Designing a minibinder for a MerR family regulator

The site on this MerR family transcriptional regulator from Nitrospirota mixes greasy side chains with arginines. A binder must cover the nonpolar surface without leaving nearby charges short of water or partners. Nothing here was made or tested; structures and outcomes alike are computed.

Target sequence: MPKSESIQRWVIYKQDDSGEEVCCLTLEGLARFSRLPLSSVRRMQEEGLISPMAGADRLFPQEMIRRIVKIERLRTQLQIDLGGVEVILRLLDRMELLERELAALRRERPFP

Starting binder, 64 residues: SLEREIEDVREKLDRYLASPDVSEEAKRAAKAGFRMIVSLASGEDLTPEEKSGMLSTLGGMLEA

A model of the two together, with the target as the first chain:
Amino acid sequence: MPKSESIQRWVIYKQDDSGEEVCCLTLEGLARFSRLPLSSVRRMQEEGLISPMAGADRLFPQEMIRRIVKIERLRTQLQIDLGGVEVILRLLDRMELLERELAALRRERPFP
Amino acid sequence: SLEREIEDVREKLDRYLASPDVSEEAKRAAKAGFRMIVSLASGEDLTPEEKSGMLSTLGGMLEA
């Protein structure tokens, strides 16, 4: 059982070409930080609720922890399956986009 | 308190960064992980229990 490299296996740092540091996680890191079984997080990925970074098939952006926690809350609080969670998340994502568009339109046309 | 928990993890991070046995890649990952956890802990998306759990998880990884 490997042990001296535990931080690299669970929390992976990735620096893109822009020089910006990007915190990435393996699927195991996501499970560990969200305090969920790996099998649960893997199922979330299989159902399309979480996705790895483009071009990095096994690495996830750090913000995915927030999404995983939200998925589990919806599943347990509403007692629904992941298919139901997917619908809810899609609606919430749509609402956020609409709110951003509304805010942008207000800045573009402030009160004269 | 959350601030005390963050400070406890920061102390573990400092010891981890000082270790000659830890690769530079691991040190960079640990620093990025700490910034990530502090950022998440500063938000209101997570419960105090979830925030504490993430800090504990990182602390354990830094001590391993």

Every substitution is in the binder. Each mutant is built from and compared with the baseline, the best design so far.

Mutant 1. Leu58, in helix 3, only grazes target Phe33. Does Leu58→Gln loosen the binder's hold? Result: Yes, the predicted hold is far weaker, with no reliable docking. So faint a contact hardly explains this; the leucine may support the binder's own fold.

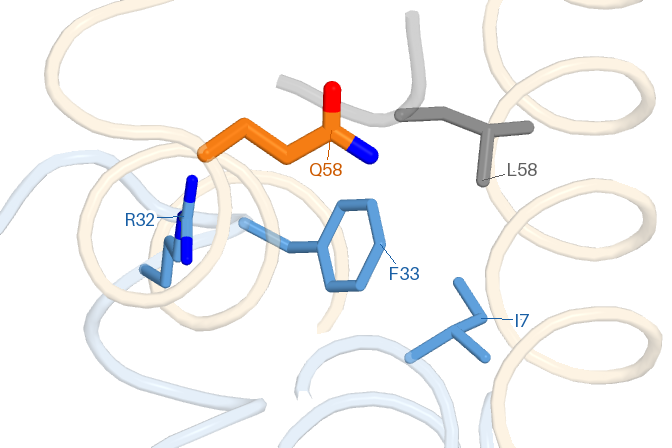
Leu58→Gln laid onto the baseline pose, with the old side chain gray, the new one orange, and target Ile7, Arg32 and Phe33 blue. Each close-up shows one of several predicted models, with close polar atoms joined by dashes; the text follows the consensus of the predictions, so the two can differ.

Mutant 2. Binder Arg35, in helix 2, has no lasting target contact. Does the binder do better with Arg35→Glu? Result: Yes, predicted binding improves, and this becomes the baseline. Glu35 has no steady partner either, while binder Ala29 gains target Ile7 and Gln8 and binder Tyr16 leaves Ile7. The contacts offer no clear explanation, though negative charge may suit an arginine-rich site.

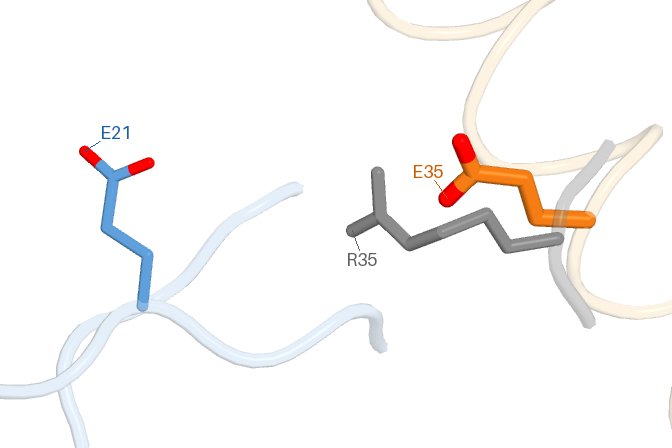
Arg35→Glu with target Glu21.

Mutant 3. Glu50, in helix 3, rests on target Val69 and forms a salt bridge with Arg73. Is Glu50→Tyr a stronger binder than the baseline? Result: No, it is predicted to be weaker. Tyrosine keeps Val69 and adds target Ser34, but this packing apparently cannot replace the charge pair.

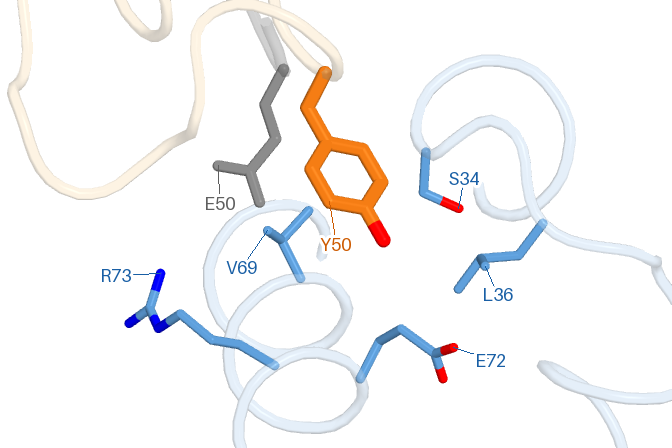
Glu50→Tyr with target Ser34, Val69 and Arg73.

Mutant 4. Ala30, in helix 2, brushes target Ile7. Which way does Ala30→Gly shift affinity? Result: Neither way; predicted affinity is about unchanged, and the baseline stays. Glycine brushes Ile7 too, so the methyl group probably contributes little.

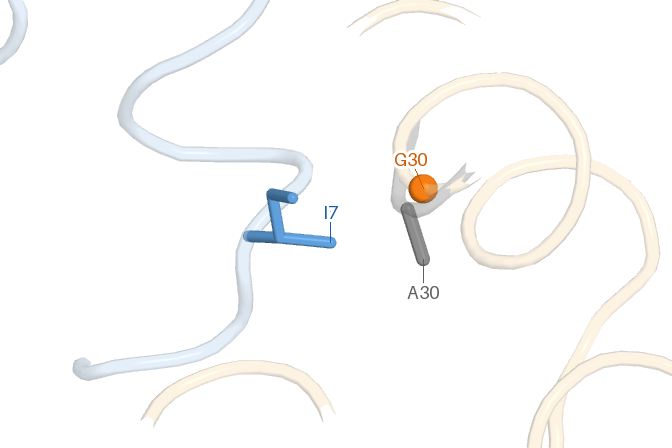
Ala30→Gly with target Ile7.

Mutant 5. Leu40, in helix 2, lies against target Ile65 and Arg66. Does Leu40→Phe reduce the hold? Result: Yes, the modelled hold is reduced. The ring keeps both neighbors and reaches target Gln62, so lost contacts are not the explanation. Its flat bulk may fit less well than branched leucine.

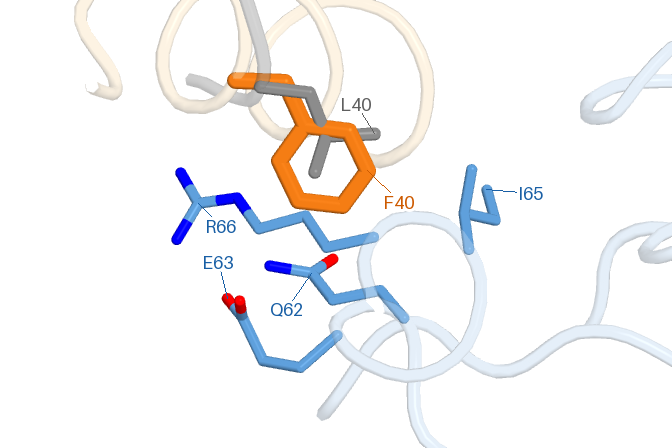
Leu40→Phe with target Gln62, Ile65 and Arg66.

Mutant 6. Leu46, in the loop before helix 3, covers target Val69, while Thr57, in that helix, meets target Arg32 and Phe33. Is binding better with Leu46→Trp/Thr57→Leu? Result: No, it is predicted to be far worse, and no dependable pose emerges. Either larger side chain could crowd the interface, but their effects cannot be separated.

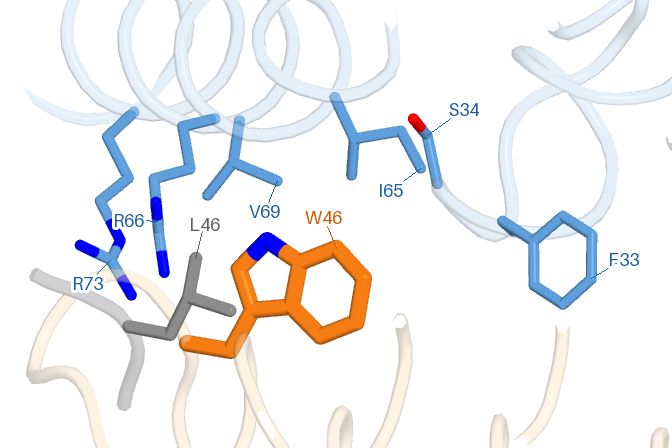
Leu46→Trp with target Ile65, Arg66, Val69 and Arg73.

Mutant 7. Loop residue Asp45 packs and forms a salt bridge with target Arg66, and has a backbone hydrogen bond to Arg73. Thr57 meets target Arg32 and Phe33. Is Asp45→Trp/Thr57→Glu stronger than the baseline? Result: No, it is computed to be weaker. Trp45 keeps the backbone bond and lies on Arg66 and Val69, but loses the salt bridge. Glu57 forms one with Arg32 yet leaves Phe33. Binder Ser39 and Leu40 also release Arg66, while Tyr16 regains target Ile7. The losses around Arg66 and Phe33 may outweigh the gains, though neither substitution is tested alone.

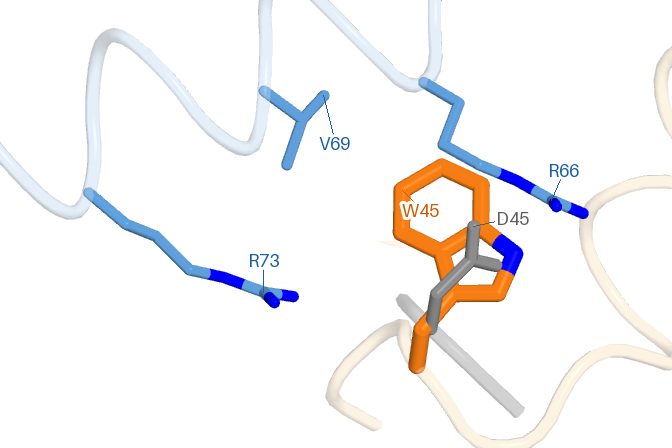
Asp45→Trp with target Arg66, Val69 and Arg73.

Mutant 8. Leu46 covers target Val69, and Leu58 skims target Ile7 and Phe33. Where does Leu46→Arg/Leu58→Phe move affinity? Result: Sharply downward in the prediction, with no settled pose. Arg46 would bring positive charge near target Arg66 and Arg73, and Phe58 could disturb the binder's fold. Either might be responsible.

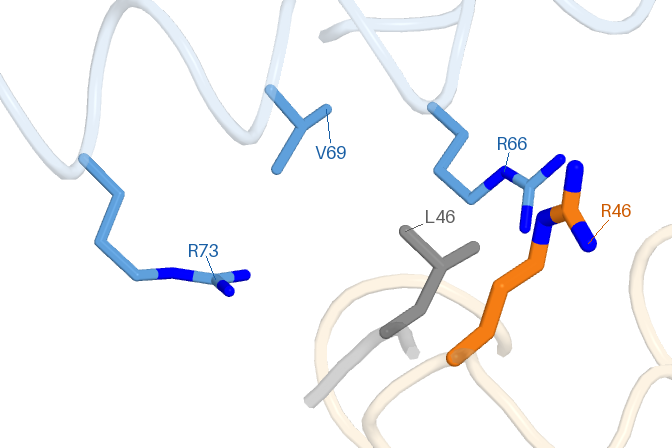
Leu46→Arg with target Arg66, Val69 and Arg73.

Mutant 9. Met36, in helix 2, nestles among target Leu25, Phe33, Gln62 and Ile65. Does Met36→Pro weaken the hold? Result: No, the predicted hold is about the same, and the baseline stays. Proline merely grazes Gln62, and the binder shifts. Its Ala29 trades target Ile7 and Gln8 for Ile12, its Ala32 leaves Tyr13, and its Ile37 and Leu40 pick up Gln62 and Glu63, respectively. These new contacts may compensate, so the tie need not mean that methionine is idle in the original pose.

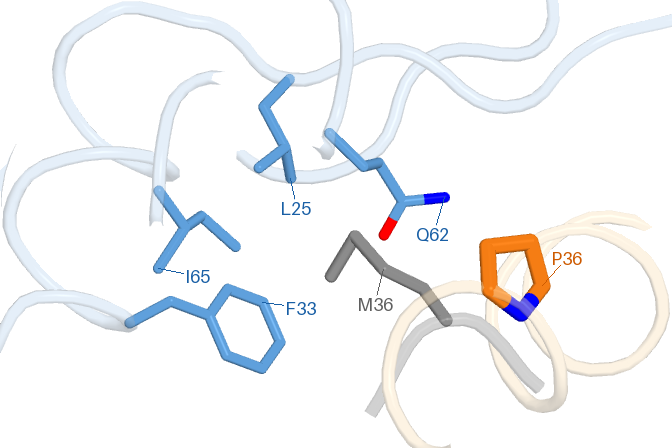
Met36→Pro with target Leu25, Phe33, Gln62 and Ile65.

Mutant 10. Ala26, in helix 2, lightly touches target Ile7 and Gln8; Glu50 contacts target Val69 and Arg73. Does the binder bind better with Ala26→Leu/Glu50→Val? Result: No, far worse by prediction, and its placement is uncertain. Valine cannot pair with Arg73, a plausible cause, although Leu26 may contribute.

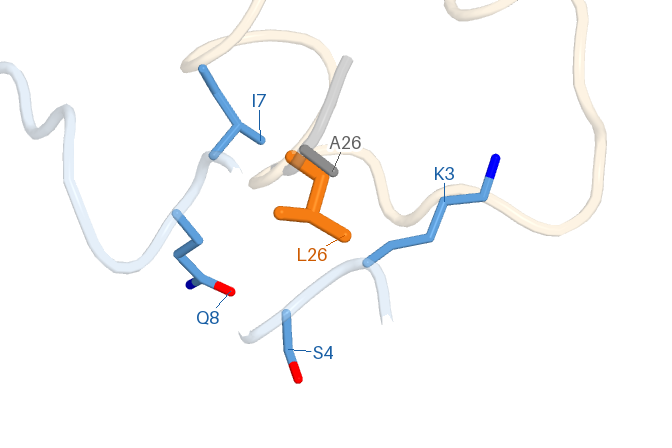
Ala26→Leu with target Lys3, Ser4, Ile7 and Gln8.

Mutant 11. Glu50, the partner of target Val69 and Arg73, now changes alone. Is Glu50→Ala stronger than the baseline? Result: No, it is predicted to be much weaker. Alanine loses the salt bridge and scarcely reaches Val69. Tyrosine kept the packing and suffered less, suggesting that both charge and reach matter here.

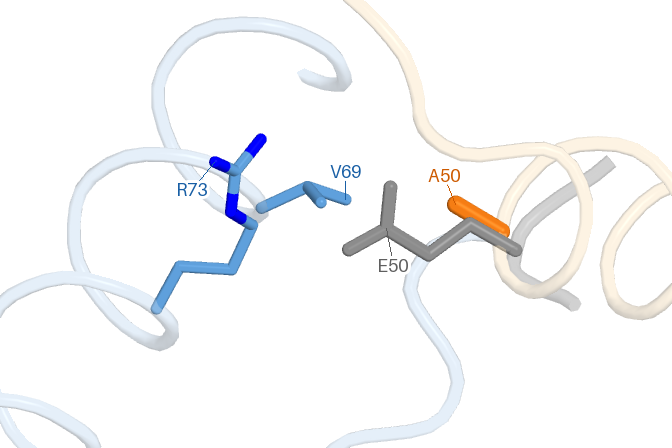
Glu50→Ala with target Val69 and Arg73.

Mutant 12. Ala30 brushes target Ile7, and Gly53, in helix 3, just reaches target Arg35. Which way does Ala30→Val/Gly53→Leu shift affinity? Result: Expected affinity drops steeply, and no convincing complex forms. The faint original contacts do not explain this. Valine is a poor helix former and may be cramped, but leucine could also be at fault.

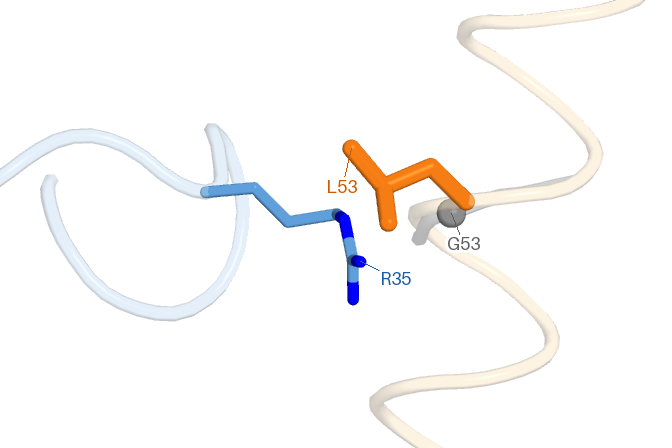
Gly53→Leu laid onto the baseline pose, with target Arg35.

Mutant 13. Met36 sits among target Leu25, Phe33, Gln62 and Ile65. Met61, in helix 3, lies against target Ile7, Trp10, Arg32 and Phe33. Does Met36→Arg/Met61→Leu loosen the hold? Result: Yes, the computed hold is far looser, with no trustworthy pose. Burying arginine in a largely nonpolar patch is probably costly, and leucine may lack methionine's flexible reach. The pair leaves the cause open.

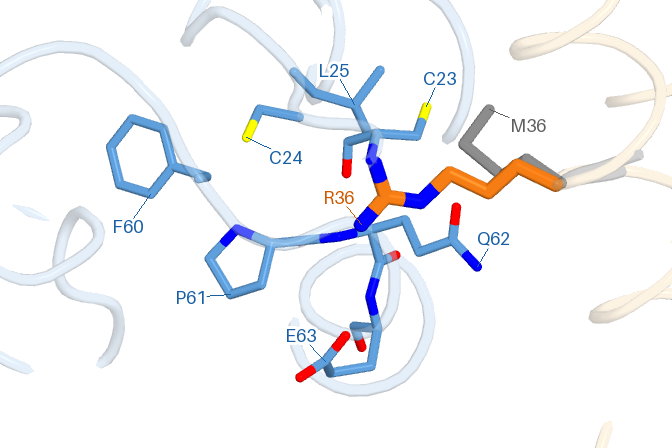
Met36→Arg laid onto the baseline pose, with target Cys23, Leu25 and Gln62.

Mutant 14. Ala26 skims target Ile7 and Gln8, while Glu50 engages target Val69 and Arg73. Is binding better with Ala26→Leu/Glu50→Pro? Result: No, predicted binding is far worse, and docking is unreliable. Proline removes the charge and may distort helix 3. Both mutants carrying Leu26 also lose Glu50, so the leucine's own effect remains unknown.

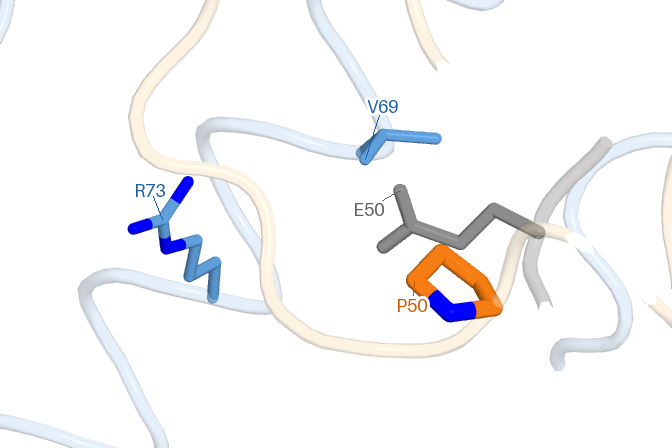
Glu50→Pro with target Val69 and Arg73.

Mutant 15. Ala32, in helix 2, sits on the target's strands at Tyr13 and Cys23, and Gly53 just reaches target Arg35. Is Ala32→Val/Gly53→Phe stronger than the baseline? Result: Yes, it is predicted to be stronger and becomes the baseline. Val32 keeps both neighbors, and Phe53 lies against target Phe33 and Arg35. Binder Met36 gains target Cys23 and Met54 gains Ile65, while Ala29 leaves Ile7. Fuller packing probably helps, though neither substitution can take sole credit. Given mutant 12, bulk at position 53 is no guarantee; a flat ring may suit these aromatic and arginine neighbors.

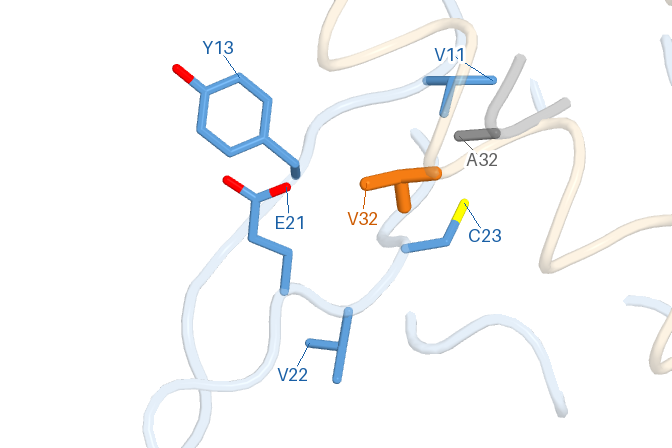
Ala32→Val with target Tyr13, Val22 and Cys23.

Mutant 16. In this baseline, Ala26 packs against target Gln8 and shares a backbone hydrogen bond with it. Gly33, also in helix 2, grazes target Val11 and Cys23. Where does Ala26→Asp/Gly33→Ala move affinity? Result: Upward; predicted affinity rises, and both substitutions are kept. Asp26 hydrogen-bonds to target Ser6 and Gln8 and rests on Ile7. Ala33 settles on Val11, as does binder Ala29. Polar pairing, the added methyl group and a steadier helix could each contribute.

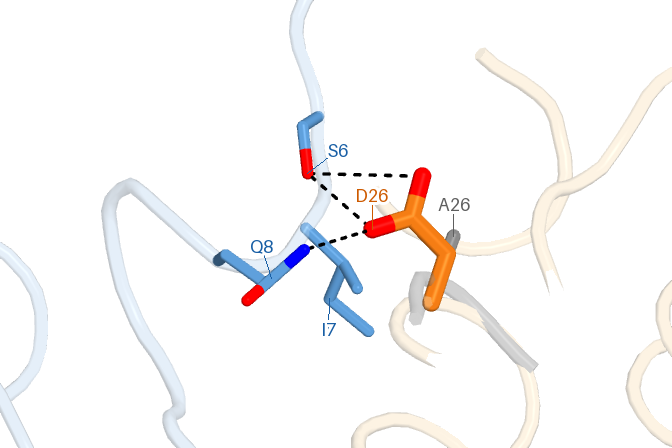
Ala26→Asp with target Ser6, Ile7 and Gln8.

Mutant 16 is the best design overall, carrying Ala26→Asp/Ala32→Val/Gly33→Ala/Arg35→Glu/Gly53→Phe. It is predicted to bind far better than the start, and its interface is modelled with confidence.

Final binder: SLEREIEDVREKLDRYLASPDVSEEDKRAAKVAFEMIVSLASGEDLTPEEKSFMLSTLGGMLEA

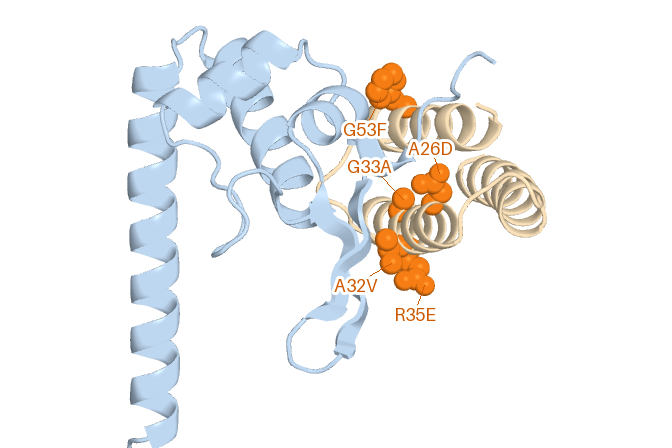
The final complex, with the target pale blue, the binder pale orange, and side chains that differ from the start as orange spheres.

What does this target want? The predictions favor a nonpolar center, with binder Met36, Ile37, Phe53, Met54, Thr57 and Met61 gathered around target Phe33. Beside it, they favor leucines at binder positions 40 and 46, covering target Ile65 and Val69. Compact side chains at binder positions 29, 32 and 33 suit the strands bearing target Val11, Tyr13 and Cys23.

Around the edges, the predictions favor acids. The clearest case is binder Glu50 paired with target Arg73. Binder Asp45 against target Arg66, and Asp26 against target Ser6 and Gln8, have support only from double mutants. Glutamate is also preferred to arginine at binder position 35, despite having no steady contact.

The predictions argue against removing the acid at binder position 50, or placing phenylalanine at 40 or glutamine at 58. Less certainly, they disfavor arginine at 36 or 46 and tryptophan in the loop. An added contact does not by itself improve predicted binding, especially when it costs a salt bridge.